Shaping a minibinder for a bacterial glutathione S-transferase

The starting design is an 80-residue helical minibinder that rests its fourth helix and last residue on a largely nonpolar patch of the target, a bacterial glutathione S-transferase. Its first and third helices lie on either side. All structures and binding effects here are computed, not measured in a laboratory.

Target: MLILHSWQLSPNAFKVRVVLHELALPFQLREVEILKGAGQSPEHLALNPNGKVPVLEDDALVLWESNAILLYLARKSVRLLPQEPAGQALVDQWLNWQAAHFYQPVVALALERIVKPMFQQPADESLVQSQVREFERMCAVLEKHLAQYEYLTGELSVADFAVASTLQPREQLGVQIKSFRFLSDWLAQLEARPSWQKALSLPAVA

Starting binder: MSDLFDFSAKDLADMLVGIARYFKDDLPPGFDDLDDFARDHIDDIEGEDEDETRSEFMDMLSDLAEKNPSVQEYYVNSMF

Binder Y75, V76, M79 and F80 form the nonpolar center of the interface, and binder D11 makes a salt bridge with target K36. Each mutant is compared with the parent, the best design so far. Replacements are always in the binder, and the residues they touch belong to the target.

The first mutant carries D14->E, M15->Q, V76->W and F80->I. D14 and M15 graze K36, V76 sits against V107, A110, L111 and V115, and F80 nestles among P11, Y103, A110, I114 and P169. Would the complex be more or less stable? Far less stable, by prediction, with no reliable placement of the binder. Tryptophan may crowd valine's site, while isoleucine may underfill the ring's pocket.

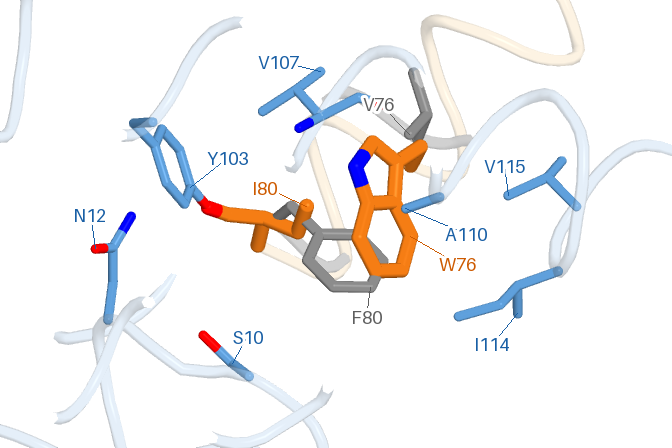
F80->I and V76->W near target Y103, V107, A110 and I114, with old side chains gray, new ones orange and target residues blue. In every panel, a dashed line is a polar contact in that particular model; the text follows the consensus of the predictions, so the two can differ.

Next come D11->W, G18->L, V76->F and M79->I. D11 pairs with K36, G18 skims G37 and Q40, V76 meets the V107 patch, and M79 touches W7, L35 and M118. What follows for target engagement? Probably much weaker engagement. The binder again finds no convincing position, perhaps because a charge pair disappears while two small residues become bulky.

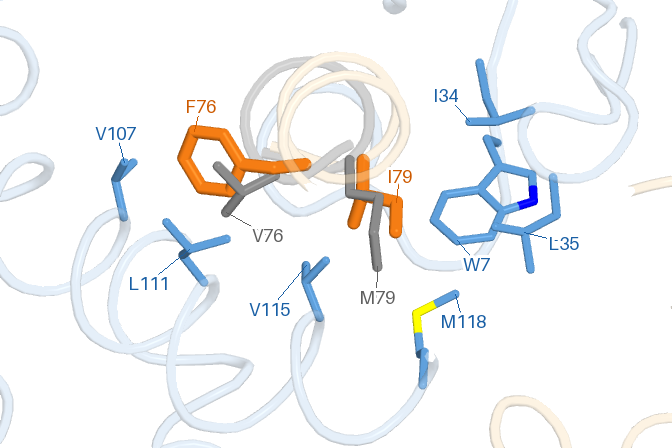
M79->I and V76->F near target W7, L35, L111 and V115.

Consider S55->D, Q72->R, Y75->F and V76->A. S55 has no lasting contact, Q72 touches K116, Y75 lies on L35, V115 and F119, and V76 on its usual patch. Do we lose affinity? No, predicted affinity is roughly kept, though the parent stays. F75 retains tyrosine's partners, suggesting the hydroxyl is dispensable. A76 holds only L111, and R72 brings a like charge near K116, both apparently tolerable here.

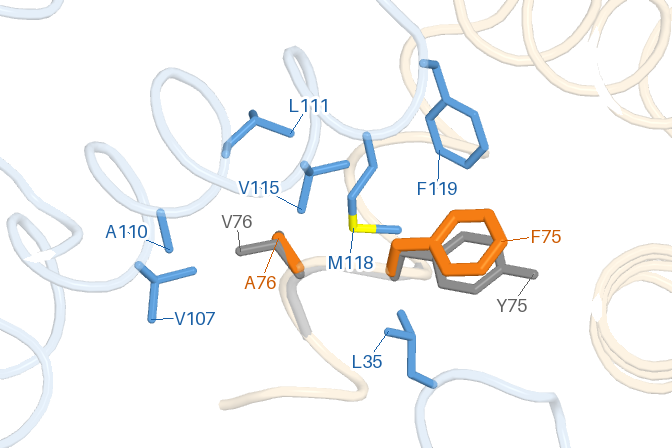
Y75->F and V76->A near target L35, L111, V115 and F119.

M15 and G18 lightly brush the target's K36 and G37 region, while R21 and Y74 rest on Q40. What happens to binding with M15->Y, G18->N, R21->M and Y74->L? Predicted binding gets much weaker. Y15 presses on K36 and G37, N18 and L74 touch Q40, and M21 hardly reaches P42. Extra bulk on the first helix may hinder a close approach to this target loop.

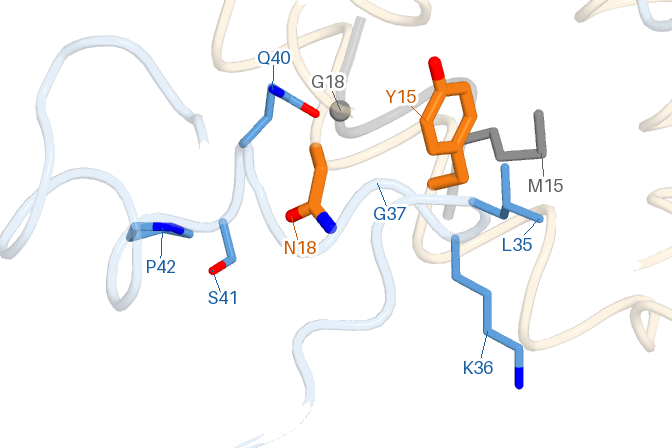
M15->Y and G18->N near target K36, G37 and Q40.

D11->Y, Y22->V, M79->A and F80->L alter the partners of K36, Q40, the W7 patch and the Y103 pocket, respectively. Is this complex more or less stable? Less stable, as modelled, and the binder shifts. Y11 hydrogen-bonds to E33 while binder D14 takes over the salt bridge. A79 loses L35 and M118, and L80 loses A110, I114 and P169, so thinner nonpolar packing is a plausible cause.

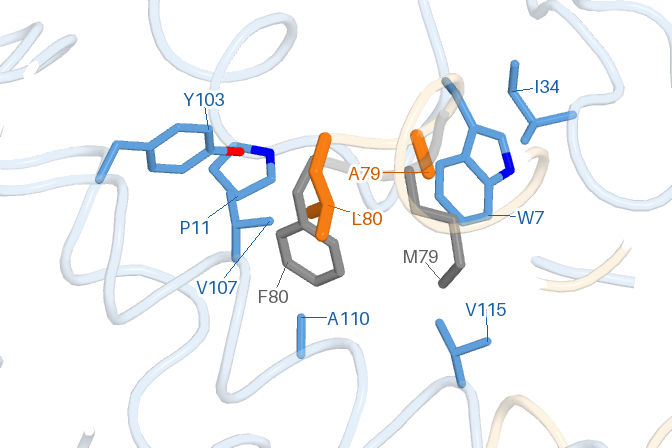
F80->L and M79->A near target W7, P11, Y103 and A110.

Now take S62->L, Q72->L and S78->Q. S62 touches F119 and hydrogen-bonds to its backbone, Q72 meets K116, and S78 just reaches I34. How does engagement respond? It is probably stronger, and this mutant becomes the parent. L62 lies against F119 and Q120, L72 spans V115, K116 and F119, and Q78 hydrogen-bonds to the G51 backbone. Leucines plausibly suit the greasy surface around F119, though no replacement is tested alone.

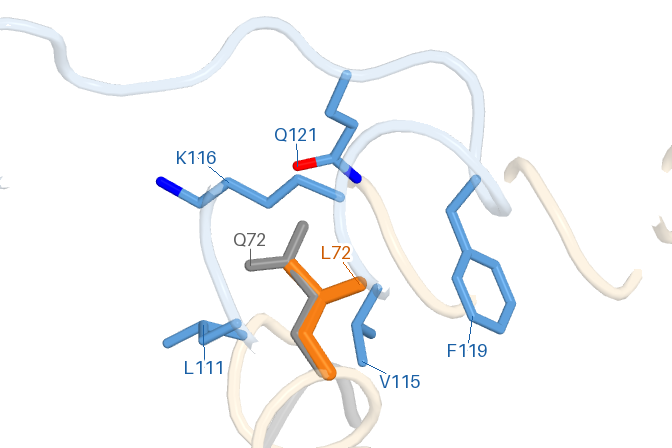
Q72->L near target V115, K116 and F119.

D11->Y, R21->S, Y22->L and Q78->L change the K36 partner, two Q40 partners and the new link to G51. Do we lose affinity? Yes, predicted affinity falls. Y11 trades the salt bridge for a hydrogen bond to E33, S21 lets go, L22 keeps Q40, and L78 keeps I34 but cannot bond to G51. The lost polar pairings may account for it.

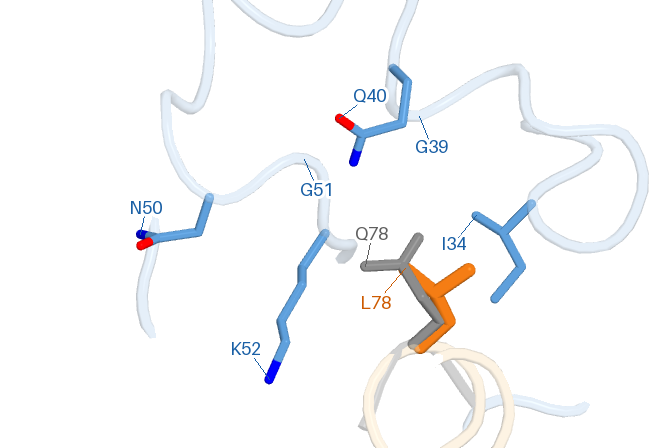
Q78->L near target I34 and G51.

F7 touches L35 and K36, L62 and A65 lean on F119, and F80 fills its pocket. What happens with F7->M, L62->I, A65->L and F80->Y? Modelled binding gets weaker. Y80 keeps all of phenylalanine's contacts and L65 still meets F119, but M7 loosens and I62 disengages. Those lapses could explain the drop, as could the cost of burying tyrosine's hydroxyl.

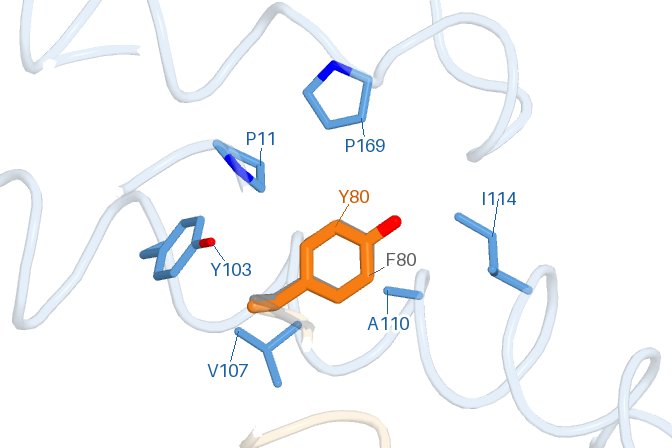
F80->Y near target P11, Y103, I114 and P169.

D26->N and R39->E lie off the interface, while L72->Q and Q78->S reverse the replacements beside V115 and G51. Would stability rise or fall? The complex is predicted to be about equally stable, and the parent stays. Q72 and S78 make only glancing contacts. This hints that L62, still present, matters most among the earlier three replacements.

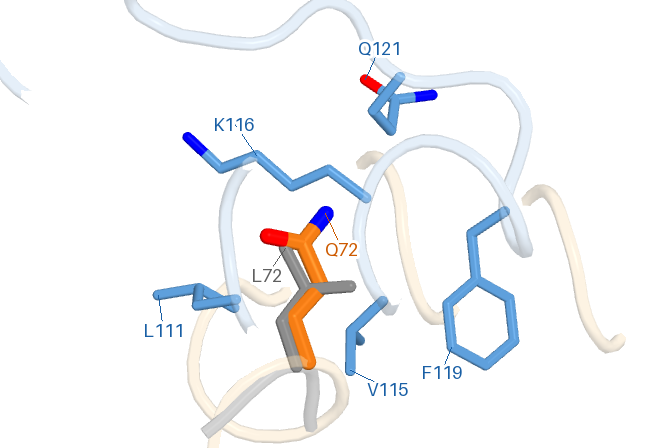
L72->Q near target V115, K116 and F119.

In S2->L, D3->S, F5->S and A20->G, only S2 starts with even a faint contact, at L35 and M118. What is the consequence for engagement? Probably stronger engagement, and all four pass into the new parent. L2 settles on L35 and M118, S3 brushes M118, and S5 and G20 stay clear. Leucine covering exposed nonpolar surface is the likeliest reason, though it is not isolated.

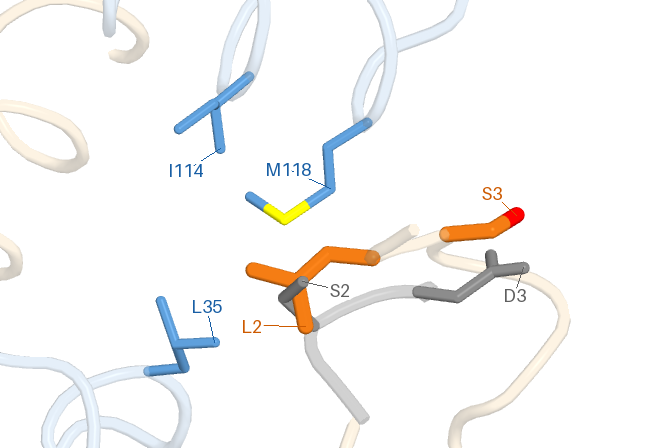
S2->L and D3->S near target L35, I114 and M118.

R21 rests on Q40, while F57 and M58 have no lasting target partner in this parent. Do R21->Q, F57->L and M58->E cost affinity? No, computed affinity is about the same, and the parent is retained. Q21 only skims Q40, L57 stays clear and E58 grazes Q120, suggesting these positions contribute little.

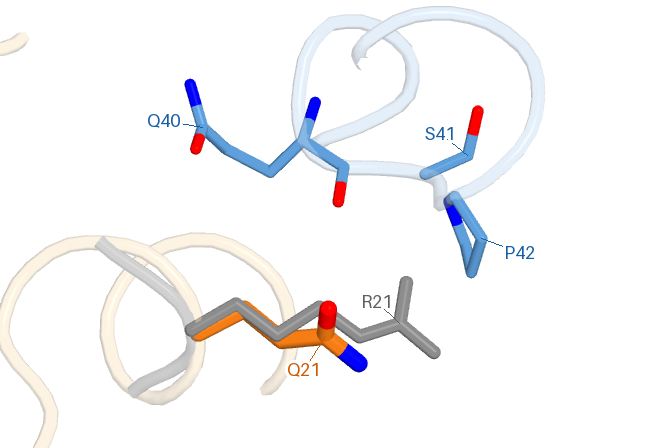
R21->Q near target Q40, S41 and P42.

What happens to binding if R21->Q, at the Q40 contact, joins D33->E and M58->E, both away from the target? Nothing much is predicted, so the parent stands. Q21 now rests on Q40, E33 stays clear and E58 again grazes Q120. Arginine's charge seems unnecessary beside the target's neutral glutamine.

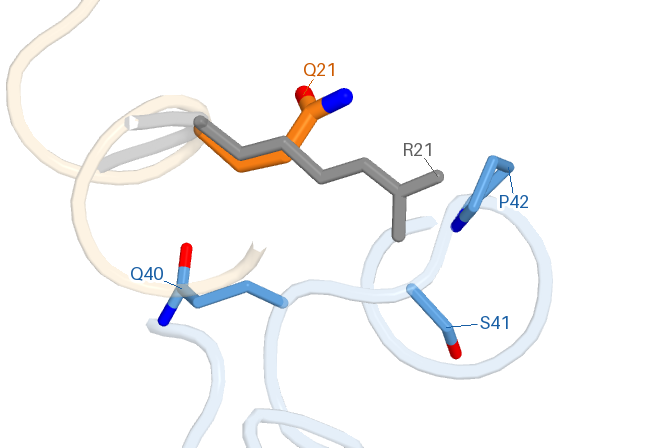
R21->Q beside target Q40 and P42.

Consider D11->N, L61->Y, A65->G and V76->Y. D11 pairs with K36, L61 and A65 border F119, and V76 occupies the V107 patch. Is the complex more or less stable? Less stable, by computation. Y61 gains packing on F119, but G65 gives it up, N11 cannot form the salt bridge, and Y76 loses A110. Lost charge, a crowded site and a helix loosened by glycine are all candidates.

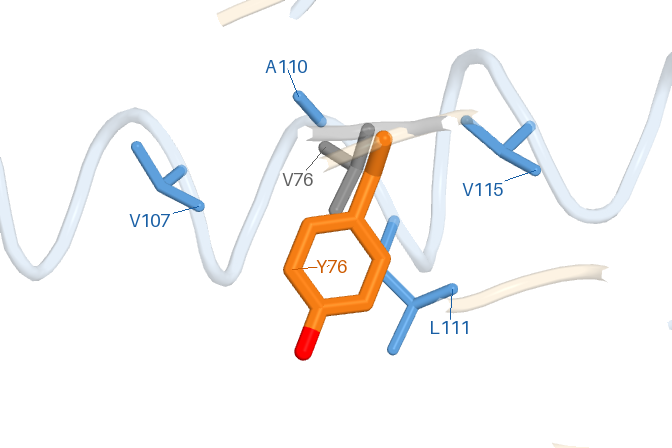
V76->Y near target V107, A110, L111 and V115.

F7 touches K36, which M15 grazes, and G18 skims G37 and Q40. What do F7->L, M15->F and G18->R mean for engagement? Probably far weaker engagement. L7 keeps K36, F15 meets K36 and G37, and R18 hydrogen-bonds to the K36 backbone, yet binder L2 loses L35 and binder R21 loses Q40. Larger residues at 15 and 18 may again be wedging the surfaces apart.

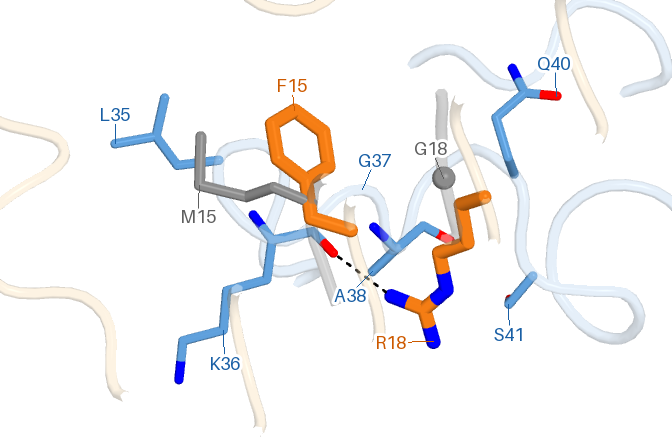
G18->R and M15->F near target K36, G37 and Q40.

Y75 covers L35, M118 and F119, Q78 bonds to G51, and M79 touches W7 and L35. Do we lose affinity with Y75->K, Q78->Y and M79->L? Yes, predicted affinity falls sharply. K75 bonds to the L35 backbone and keeps F119 but leaves M118, Y78 bonds to the N50 backbone, and L79 keeps methionine's partners. A charge replacing a ring on this nonpolar surface is the main suspect.

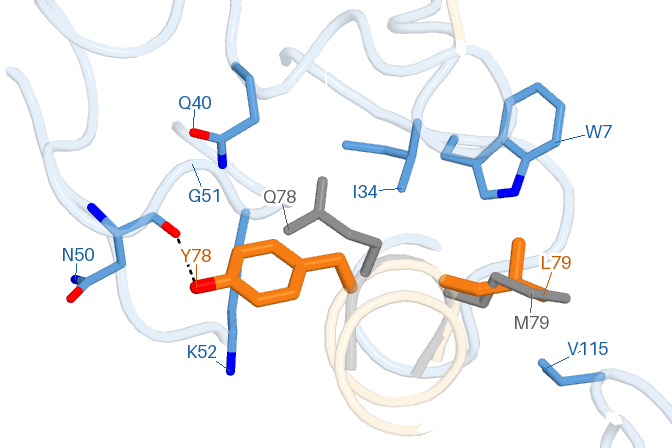
M79->L and Q78->Y near target W7, I34, N50 and G51.

Take R21->Q, E66->G, L72->V and M79->L. R21 touches Q40, E66 grazes Q121, L72 spans V115, K116 and F119, and M79 meets W7 and L35. What happens to binding? It is expected to weaken. V72 swaps K116 for L111, L79 adds I34, and binder L2 moves off L35. The contacts offer no clear explanation, though glycine and valine both favor helices less than the residues they replace.

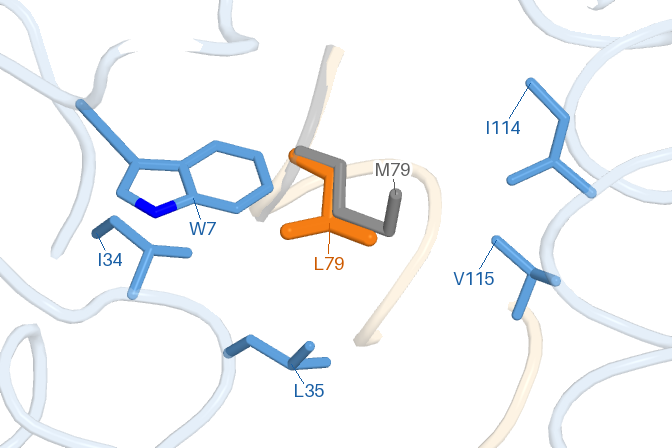
M79->L near target W7, I34 and L35.

D14 touches K36, E66 grazes Q121, Y74 rests on Q40, and V76 sits in its patch. Would D14->M, E66->N, Y74->S and V76->L make the complex more or less stable? Much less stable, as modelled. M14 keeps K36, N66 bonds to Q121 and L76 keeps valine's partners, but S74 disengages. Binder Q78 loses its G51 bond and binder F80 loses P169, so the larger leucine may nudge the helix out of place.

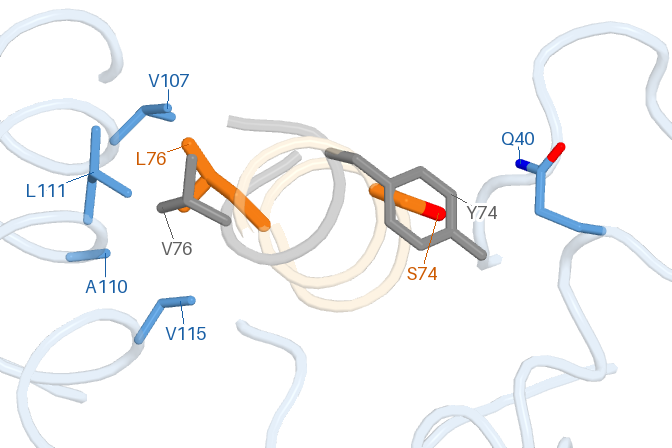
V76->L and Y74->S near target Q40, V107, L111 and V115.

The best design carries S2->L, D3->S, F5->S, A20->G, S62->L, Q72->L and S78->Q, and is predicted to bind far better than the start, with a confidently modelled interface.

Final binder: MLSLSDFSAKDLADMLVGIGRYFKDDLPPGFDDLDDFARDHIDDIEGEDEDETRSEFMDMLLDLAEKNPSVLEYYVNQMF

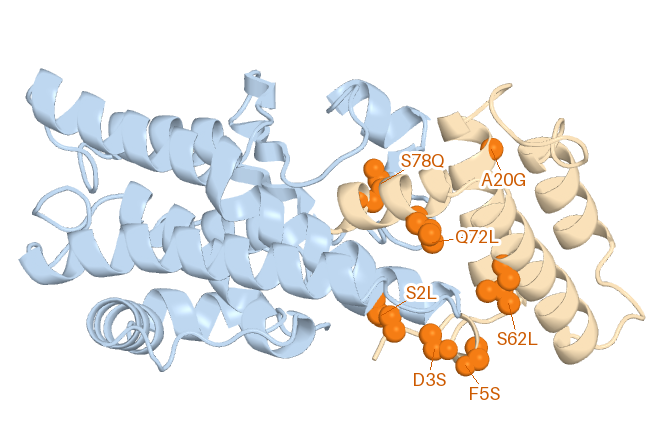
The final complex, with the target pale blue, the binder pale orange and side chains that differ from the start as orange spheres.

For this target, the predictions favor a close-fitting nonpolar center. The binder's F80 fills the pocket beside target Y103, methionine at 79 covers target W7 and L35, and an aromatic ring at 75 lies on target L35 and F119. Binder position 76 appears to need a small side chain such as valine or alanine. Around this center, leucines at binder positions 2 and 62 extend coverage of target M118 and F119, aspartate at 11 pairs with target K36, and Y74 rests on target Q40. Binder positions 21 and 58 are more forgiving, and L72 and Q78 can revert together with little predicted change.

The predictions argue against bulk at binder positions 15, 18 and 76, lysine at 75, a smaller residue at 80 and loss of the charge at 11. Because replacements always come in groups, these are recurring patterns or suspects, not proven individual effects.